A nanobody against a bacterial NERD domain-containing protein

The surface this nanobody covers on its target, a bacterial NERD domain-containing protein, is made of beta strands, neighbouring helices and a few loops. The strands offer valine and leucine side chains, with a phenylalanine nearby, while arginines, asparagines and a threonine supply polar groups.

Target sequence: MKVQADGFEFEFPGALDAFIFDDKVAASPRFHGLSHAMKAVDLVVELPADTLFIEVKDFHAPDDYDFRSVLPGDERNVRRQRLNHLRDVLVHKFRDTWLYRWAEREAETPDKPVRYLCLLTLDNGLLGVVNKELRRSLPLQPAGPRWQRPLGQSCVVLNPQRWSTAFPAWTLRRA

Starting nanobody: DVQLQASGGGSVQAGGSLRLSCVASQNIDDDYVLGWYRQVPGSQRERVALIIDDSTLYAGSVEGRFTISRDNAKNSIYLQMNNLKPEDSAVYYCRAADGGDYWGQGTQVTVSS

Residues are numbered sequentially along each chain, not by an antibody scheme. All structures and binding effects here are computed from modelled interfaces, and none is measured. Each trial is compared with the reference, the best design up to that point, which is initially the starting nanobody.

The first trial changes binder valine 33 to serine and isoleucine 52 to asparagine, and is predicted to weaken binding greatly. In the reference, Val33 in CDR1 rests against target Thr165, and Ile52 in CDR2 against target Val156 and Leu158. The variant cannot be placed reliably on the target. Both substitutions trade a greasy side chain for a polar one, which plausibly costs hydrophobic contact, but their effects cannot be separated.

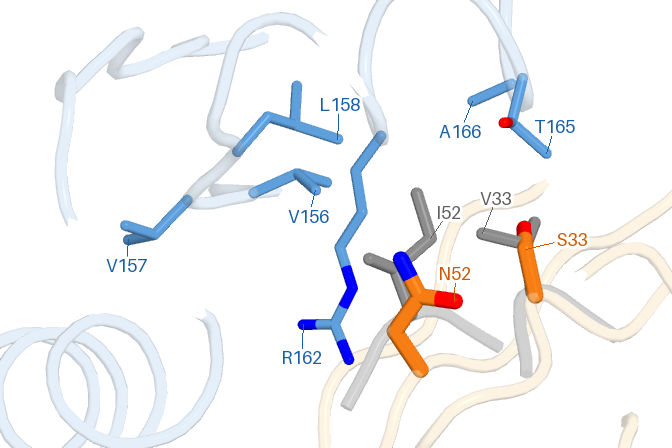
Binder positions 33 and 52, with old valine and isoleucine in gray and new serine and asparagine in orange, overlaid on the reference pose near target Val156, Leu158 and Thr165 in blue. Here and below, any dashes link polar atoms that lie close in one sampled model; the description keeps to bonds found in a majority of the models.

In the second trial, binder serine 55 becomes isoleucine, and computed binding goes down. Ser55, in CDR2, hydrogen bonds to target Asn131, whereas isoleucine leans on target Arg135 and Val156. Binder Asp53 gives up its bond to the backbone of target Gly128 and engages Asn131 and Arg162, while binder Leu57 loses touch with target Phe167. The new contacts apparently fail to repay the loss of the hydroxyl and the rearrangement around it.

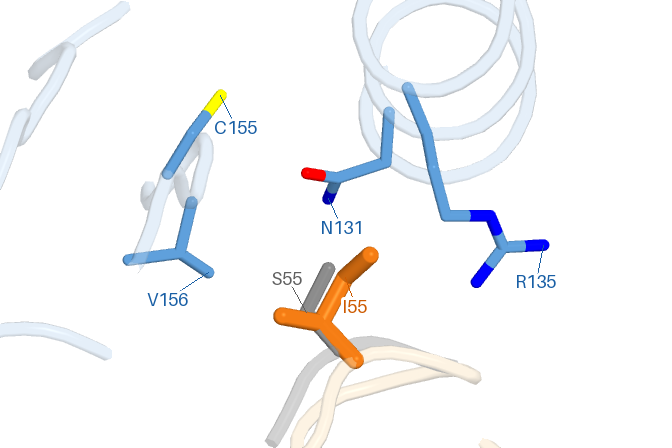
Binder serine 55 to isoleucine, with target Asn131, Arg135 and Val156.

With leucine 50 changed to tryptophan in the third trial, the nanobody is expected to be a much weaker binder. Leu50, in CDR2, sits against target Ala166, and the variant has no dependable pose. The large indole ring may simply not fit the space that leucine occupies.

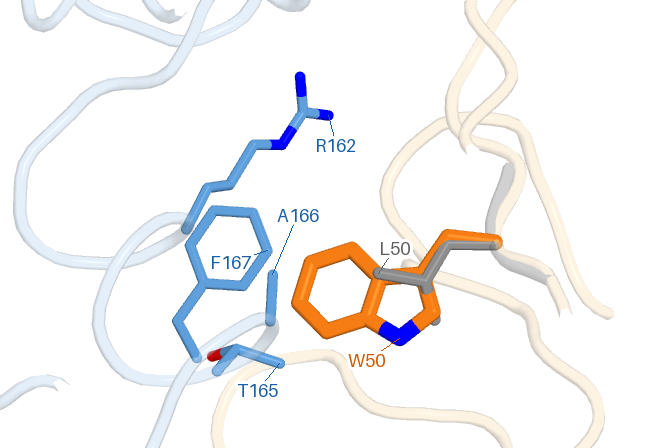
Binder leucine 50 to tryptophan, overlaid on the reference pose beside target Ala166 and Phe167.

The fourth trial pairs binder aspartate 53 to leucine with arginine 95 to asparagine, and the modelled interface deteriorates sharply. Asp53 in CDR2 hydrogen bonds to the backbone of target Gly128. Arg95 in CDR3 lies against target Thr165 and hydrogen bonds to its backbone. Leucine has no polar side-chain group and asparagine has far less reach than arginine, so either could explain why the variant's position is uncertain.

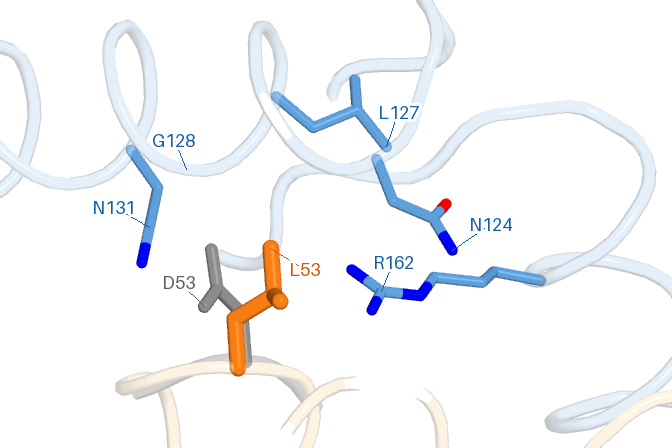
Binder aspartate 53 to leucine, overlaid on the reference pose near target Gly128, Asn131 and Arg162.

The fifth trial, binder isoleucine 52 to leucine, is predicted to weaken binding. Isoleucine contacts target Val156 and Leu158, but with leucine no trustworthy pose emerges. These isomers are both hydrophobic and differ in where the side chain branches, so the site seems to read shape as well as greasiness.

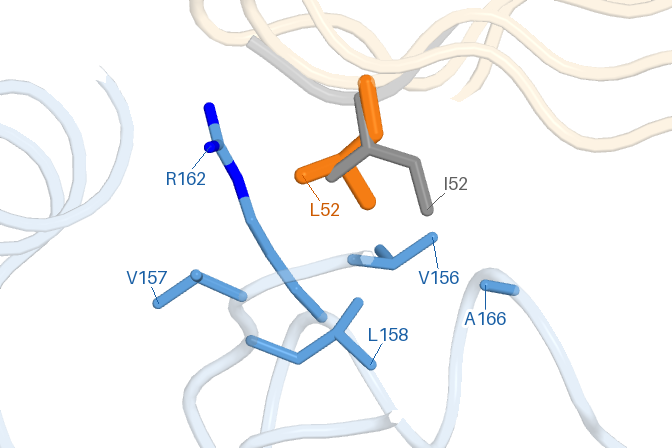
Binder isoleucine 52 to leucine, with target Val156 and Leu158.

Binder leucine 50 becomes glycine in the sixth trial, and computed binding drops steeply. The side chain that met target Ala166 is gone, and the placement of the nanobody is again doubtful. Glycine probably leaves a gap and loosens the backbone. Together with the tryptophan result, this suggests that position 50 needs a side chain of intermediate size.

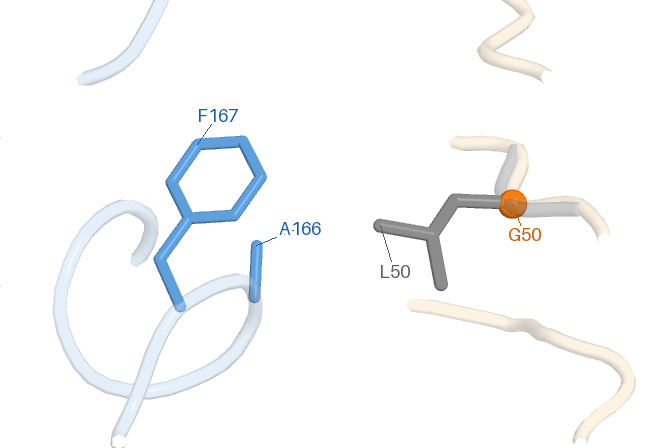
Binder leucine 50 to glycine, overlaid on the reference pose beside target Ala166 and Phe167.

The seventh trial changes binder arginine 95 to asparagine alone and gives what is expected to be a far weaker binder. No reliable pose is found, and the shorter side chain presumably cannot both lie along target Thr165 and reach its backbone. This substitution is enough to account for the fourth trial, so the effect of leucine at 53 remains unknown.

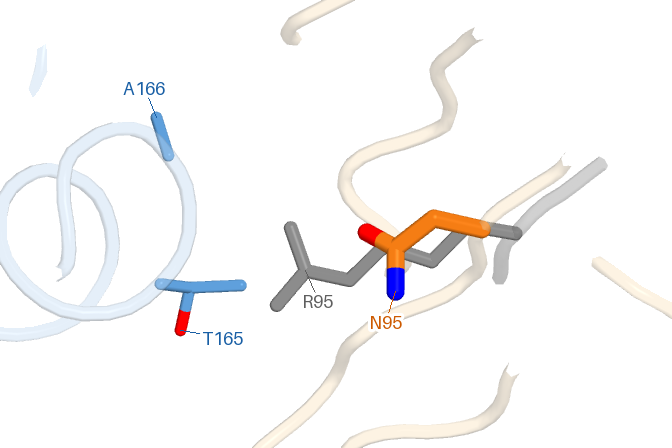
Binder arginine 95 to asparagine, with target Thr165 and Ala166.

In the eighth trial, binder aspartate 54 to asparagine leaves predicted binding about the same. This CDR2 aspartate only grazes target Asn131 and Arg135, and asparagine grazes just Arg135. Elsewhere, binder Leu57 picks up a contact with target Arg115. Despite the nearby arginine, the charge at 54 appears to matter little, and the starting design remains the reference.

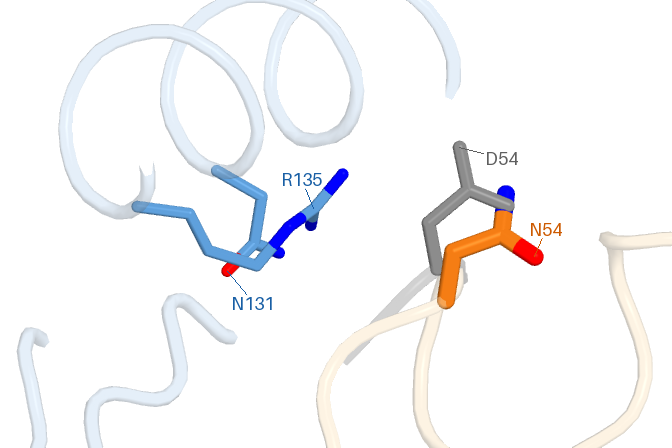
Binder aspartate 54 to asparagine, with target Asn131 and Arg135.

The ninth trial, binder valine 33 to isoleucine, is predicted to strengthen binding. Valine meets target Thr165, while isoleucine also reaches Arg162 and Ala166. Binder Asp53 exchanges its bond to target Gly128 for a salt bridge with Arg162 and a bond from its own backbone to Asn131. Isoleucine keeps valine's branching and adds a carbon, which probably fills the space against this helix more completely. The variant becomes the reference.

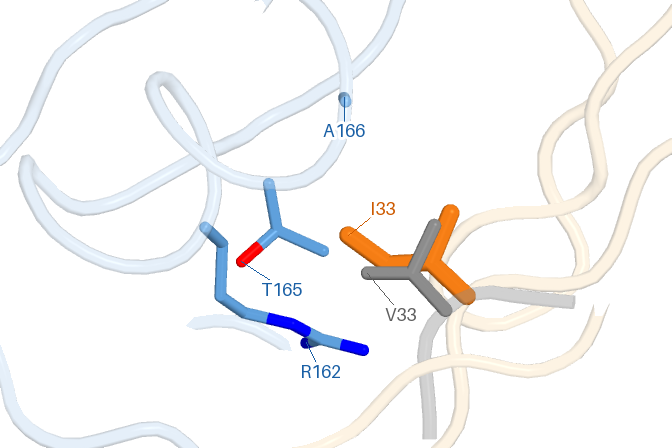
Binder valine 33 to isoleucine, with target Arg162, Thr165 and Ala166.

The tenth trial combines binder isoleucine 28 to leucine with leucine 57 to methionine, and the modelled interface improves. Position 28, in CDR1, has no consistent target contact with either residue. In CDR2, Leu57 touches target Arg115, Val156 and Phe167, and the longer, more flexible methionine keeps these and extends to Leu117. That makes methionine the more obvious explanation, but neither substitution is tested alone. Both are carried forward.

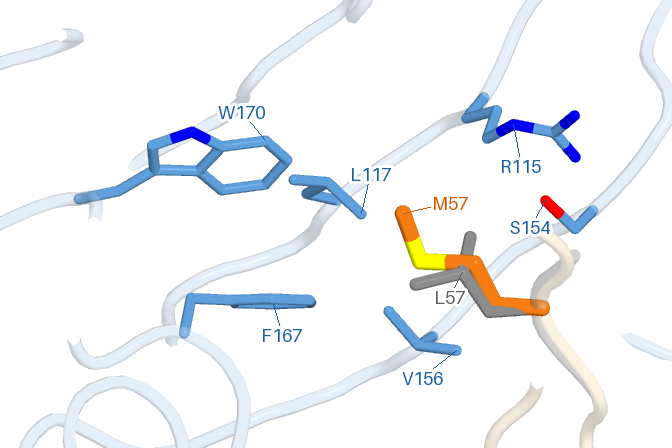
Binder leucine 57 to methionine, with target Arg115, Leu117, Val156 and Phe167.

When binder leucine 50 becomes phenylalanine in the eleventh trial, computed binding goes down. In the current reference Leu50 contacts target Phe167, and the ring adds Val156 and Ala166. Binder Arg47 also gains a hydrogen bond to the backbone of target Ala166, and binder Ile52 a contact with target Arg162. These gains do not explain the result. A rigid ring may crowd the site, in keeping with the larger predicted loss for tryptophan, so Leu50 stays.

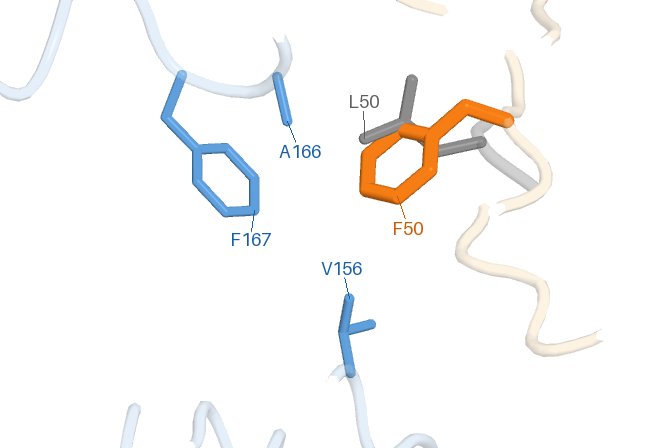
Binder leucine 50 to phenylalanine, with target Val156, Ala166 and Phe167.

The twelfth trial changes tyrosine 58 to aspartate, and the nanobody is expected to be a stronger binder. Tyr58, in CDR2, hydrogen bonds to target Arg115 through its backbone. Aspartate keeps that bond and adds a salt bridge, while framework Glu63 of the binder loses its own bridge to Arg115 and its contact with target Gln153. Binder Ser55 loses a bond to the backbone of target Cys155, but binder Leu50 regains target Ala166, and the backbone of binder Gly60 bonds to target Asp50. Holding the arginine by backbone and charge from the same residue may be the better arrangement. This variant is the new reference.

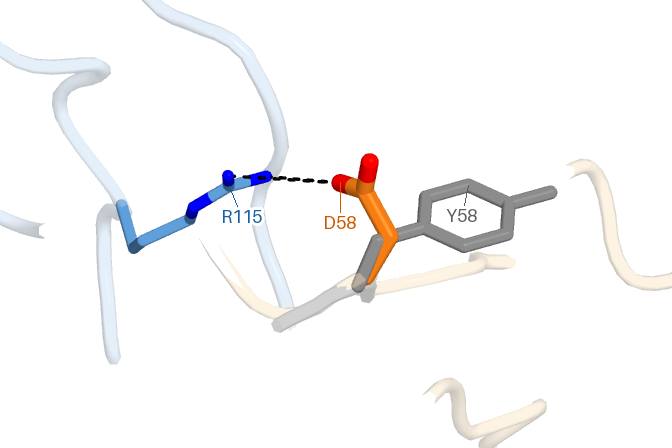
Binder tyrosine 58 to aspartate, with target Arg115.

In the thirteenth trial, binder aspartate 53 to serine leaves computed binding essentially level. The salt bridge with target Arg162 disappears, and serine instead rests against target Asn131 and bonds to it through the backbone. Either the bridge contributes little or the new contacts offset its loss. Asp53 is kept.

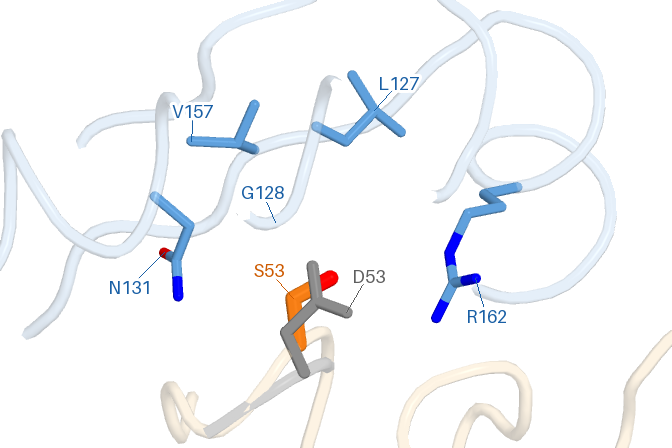
Binder aspartate 53 to serine, with target Asn131 and Arg162.

Binder aspartate 53 becomes asparagine in the fourteenth trial, with no appreciable change in predicted binding. In place of the salt bridge, asparagine nestles against target Leu127, Gly128 and Asn131, bonding to Asn131 through its backbone and to the backbone of Val157. Binder Asp30 loses its backbone bond to target Arg162. Position 53 seems to accept different small polar residues, each finding its own partners, and the reference stands.

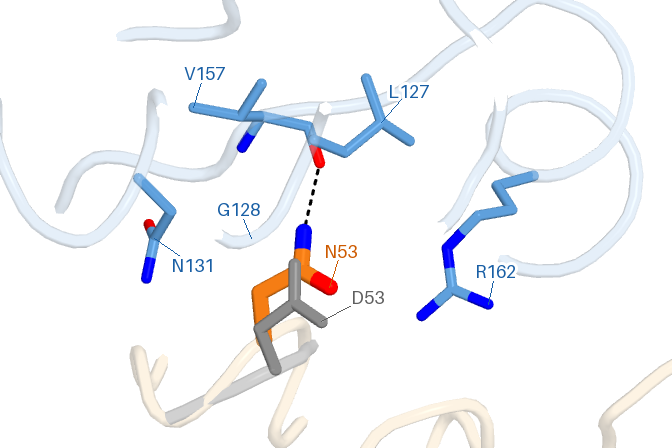
Binder aspartate 53 to asparagine, with target Leu127, Gly128, Asn131, Val157 and Arg162.

The fifteenth trial, binder aspartate 30 to glutamate, leaves the modelled interface about as good as before. Asp30, in CDR1, bonds to target Arg162 through its backbone, whereas glutamate only brushes that arginine. The backbone of binder Asp53 gains a bond to target Arg135. The longer acid brings no evident advantage and is not adopted.

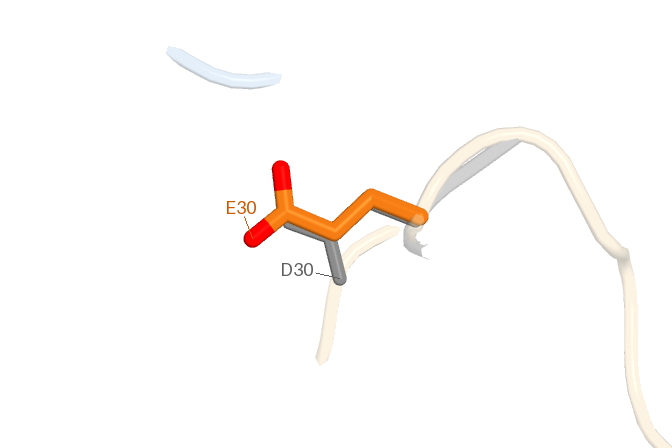
Binder aspartate 30 to glutamate, with no target residue near enough to be drawn.

The best design overall comes from the twelfth trial and carries Leu28, Ile33, Met57 and Asp58. It is predicted to bind far more strongly than the starting nanobody, and its interface is modelled with confidence.

Final nanobody: DVQLQASGGGSVQAGGSLRLSCVASQNLDDDYILGWYRQVPGSQRERVALIIDDSTMDAGSVEGRFTISRDNAKNSIYLQMNNLKPEDSAVYYCRAADGGDYWGQGTQVTVSS

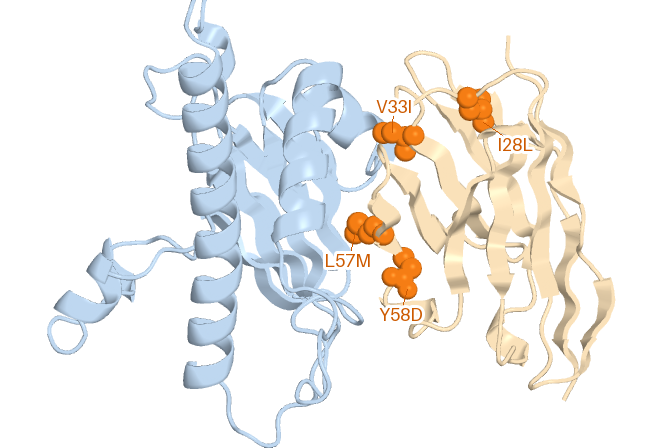
The whole final complex, with the target in pale blue, the binder in pale orange and the side chains that differ from the start as orange spheres.

Against this target, the predictions favor closely fitted hydrophobic side chains with polar anchors around them. On the binder, that means isoleucine at 33 against target Arg162 and Thr165, leucine at 50 against Ala166 and Phe167, and isoleucine at 52 against Val156 and Leu158. Methionine at 57 spans the patch around target Leu117, Val156 and Phe167, though its predicted benefit is seen only together with Leu28. The favored binder anchors are a long arginine at 95 for the backbone of target Thr165, a small serine at 55 for Asn131, and an aspartate at 58 for Arg115. Binder positions 30, 53 and 54 tolerate the polar replacements tried.

The predictions argue against glycine or aromatic rings at 50, leucine at 52, polar residues at 33 and 52 together, isoleucine at 55 and asparagine at 95. Added contacts alone are a poor guide, since a side chain can touch more of this surface and still lower computed binding.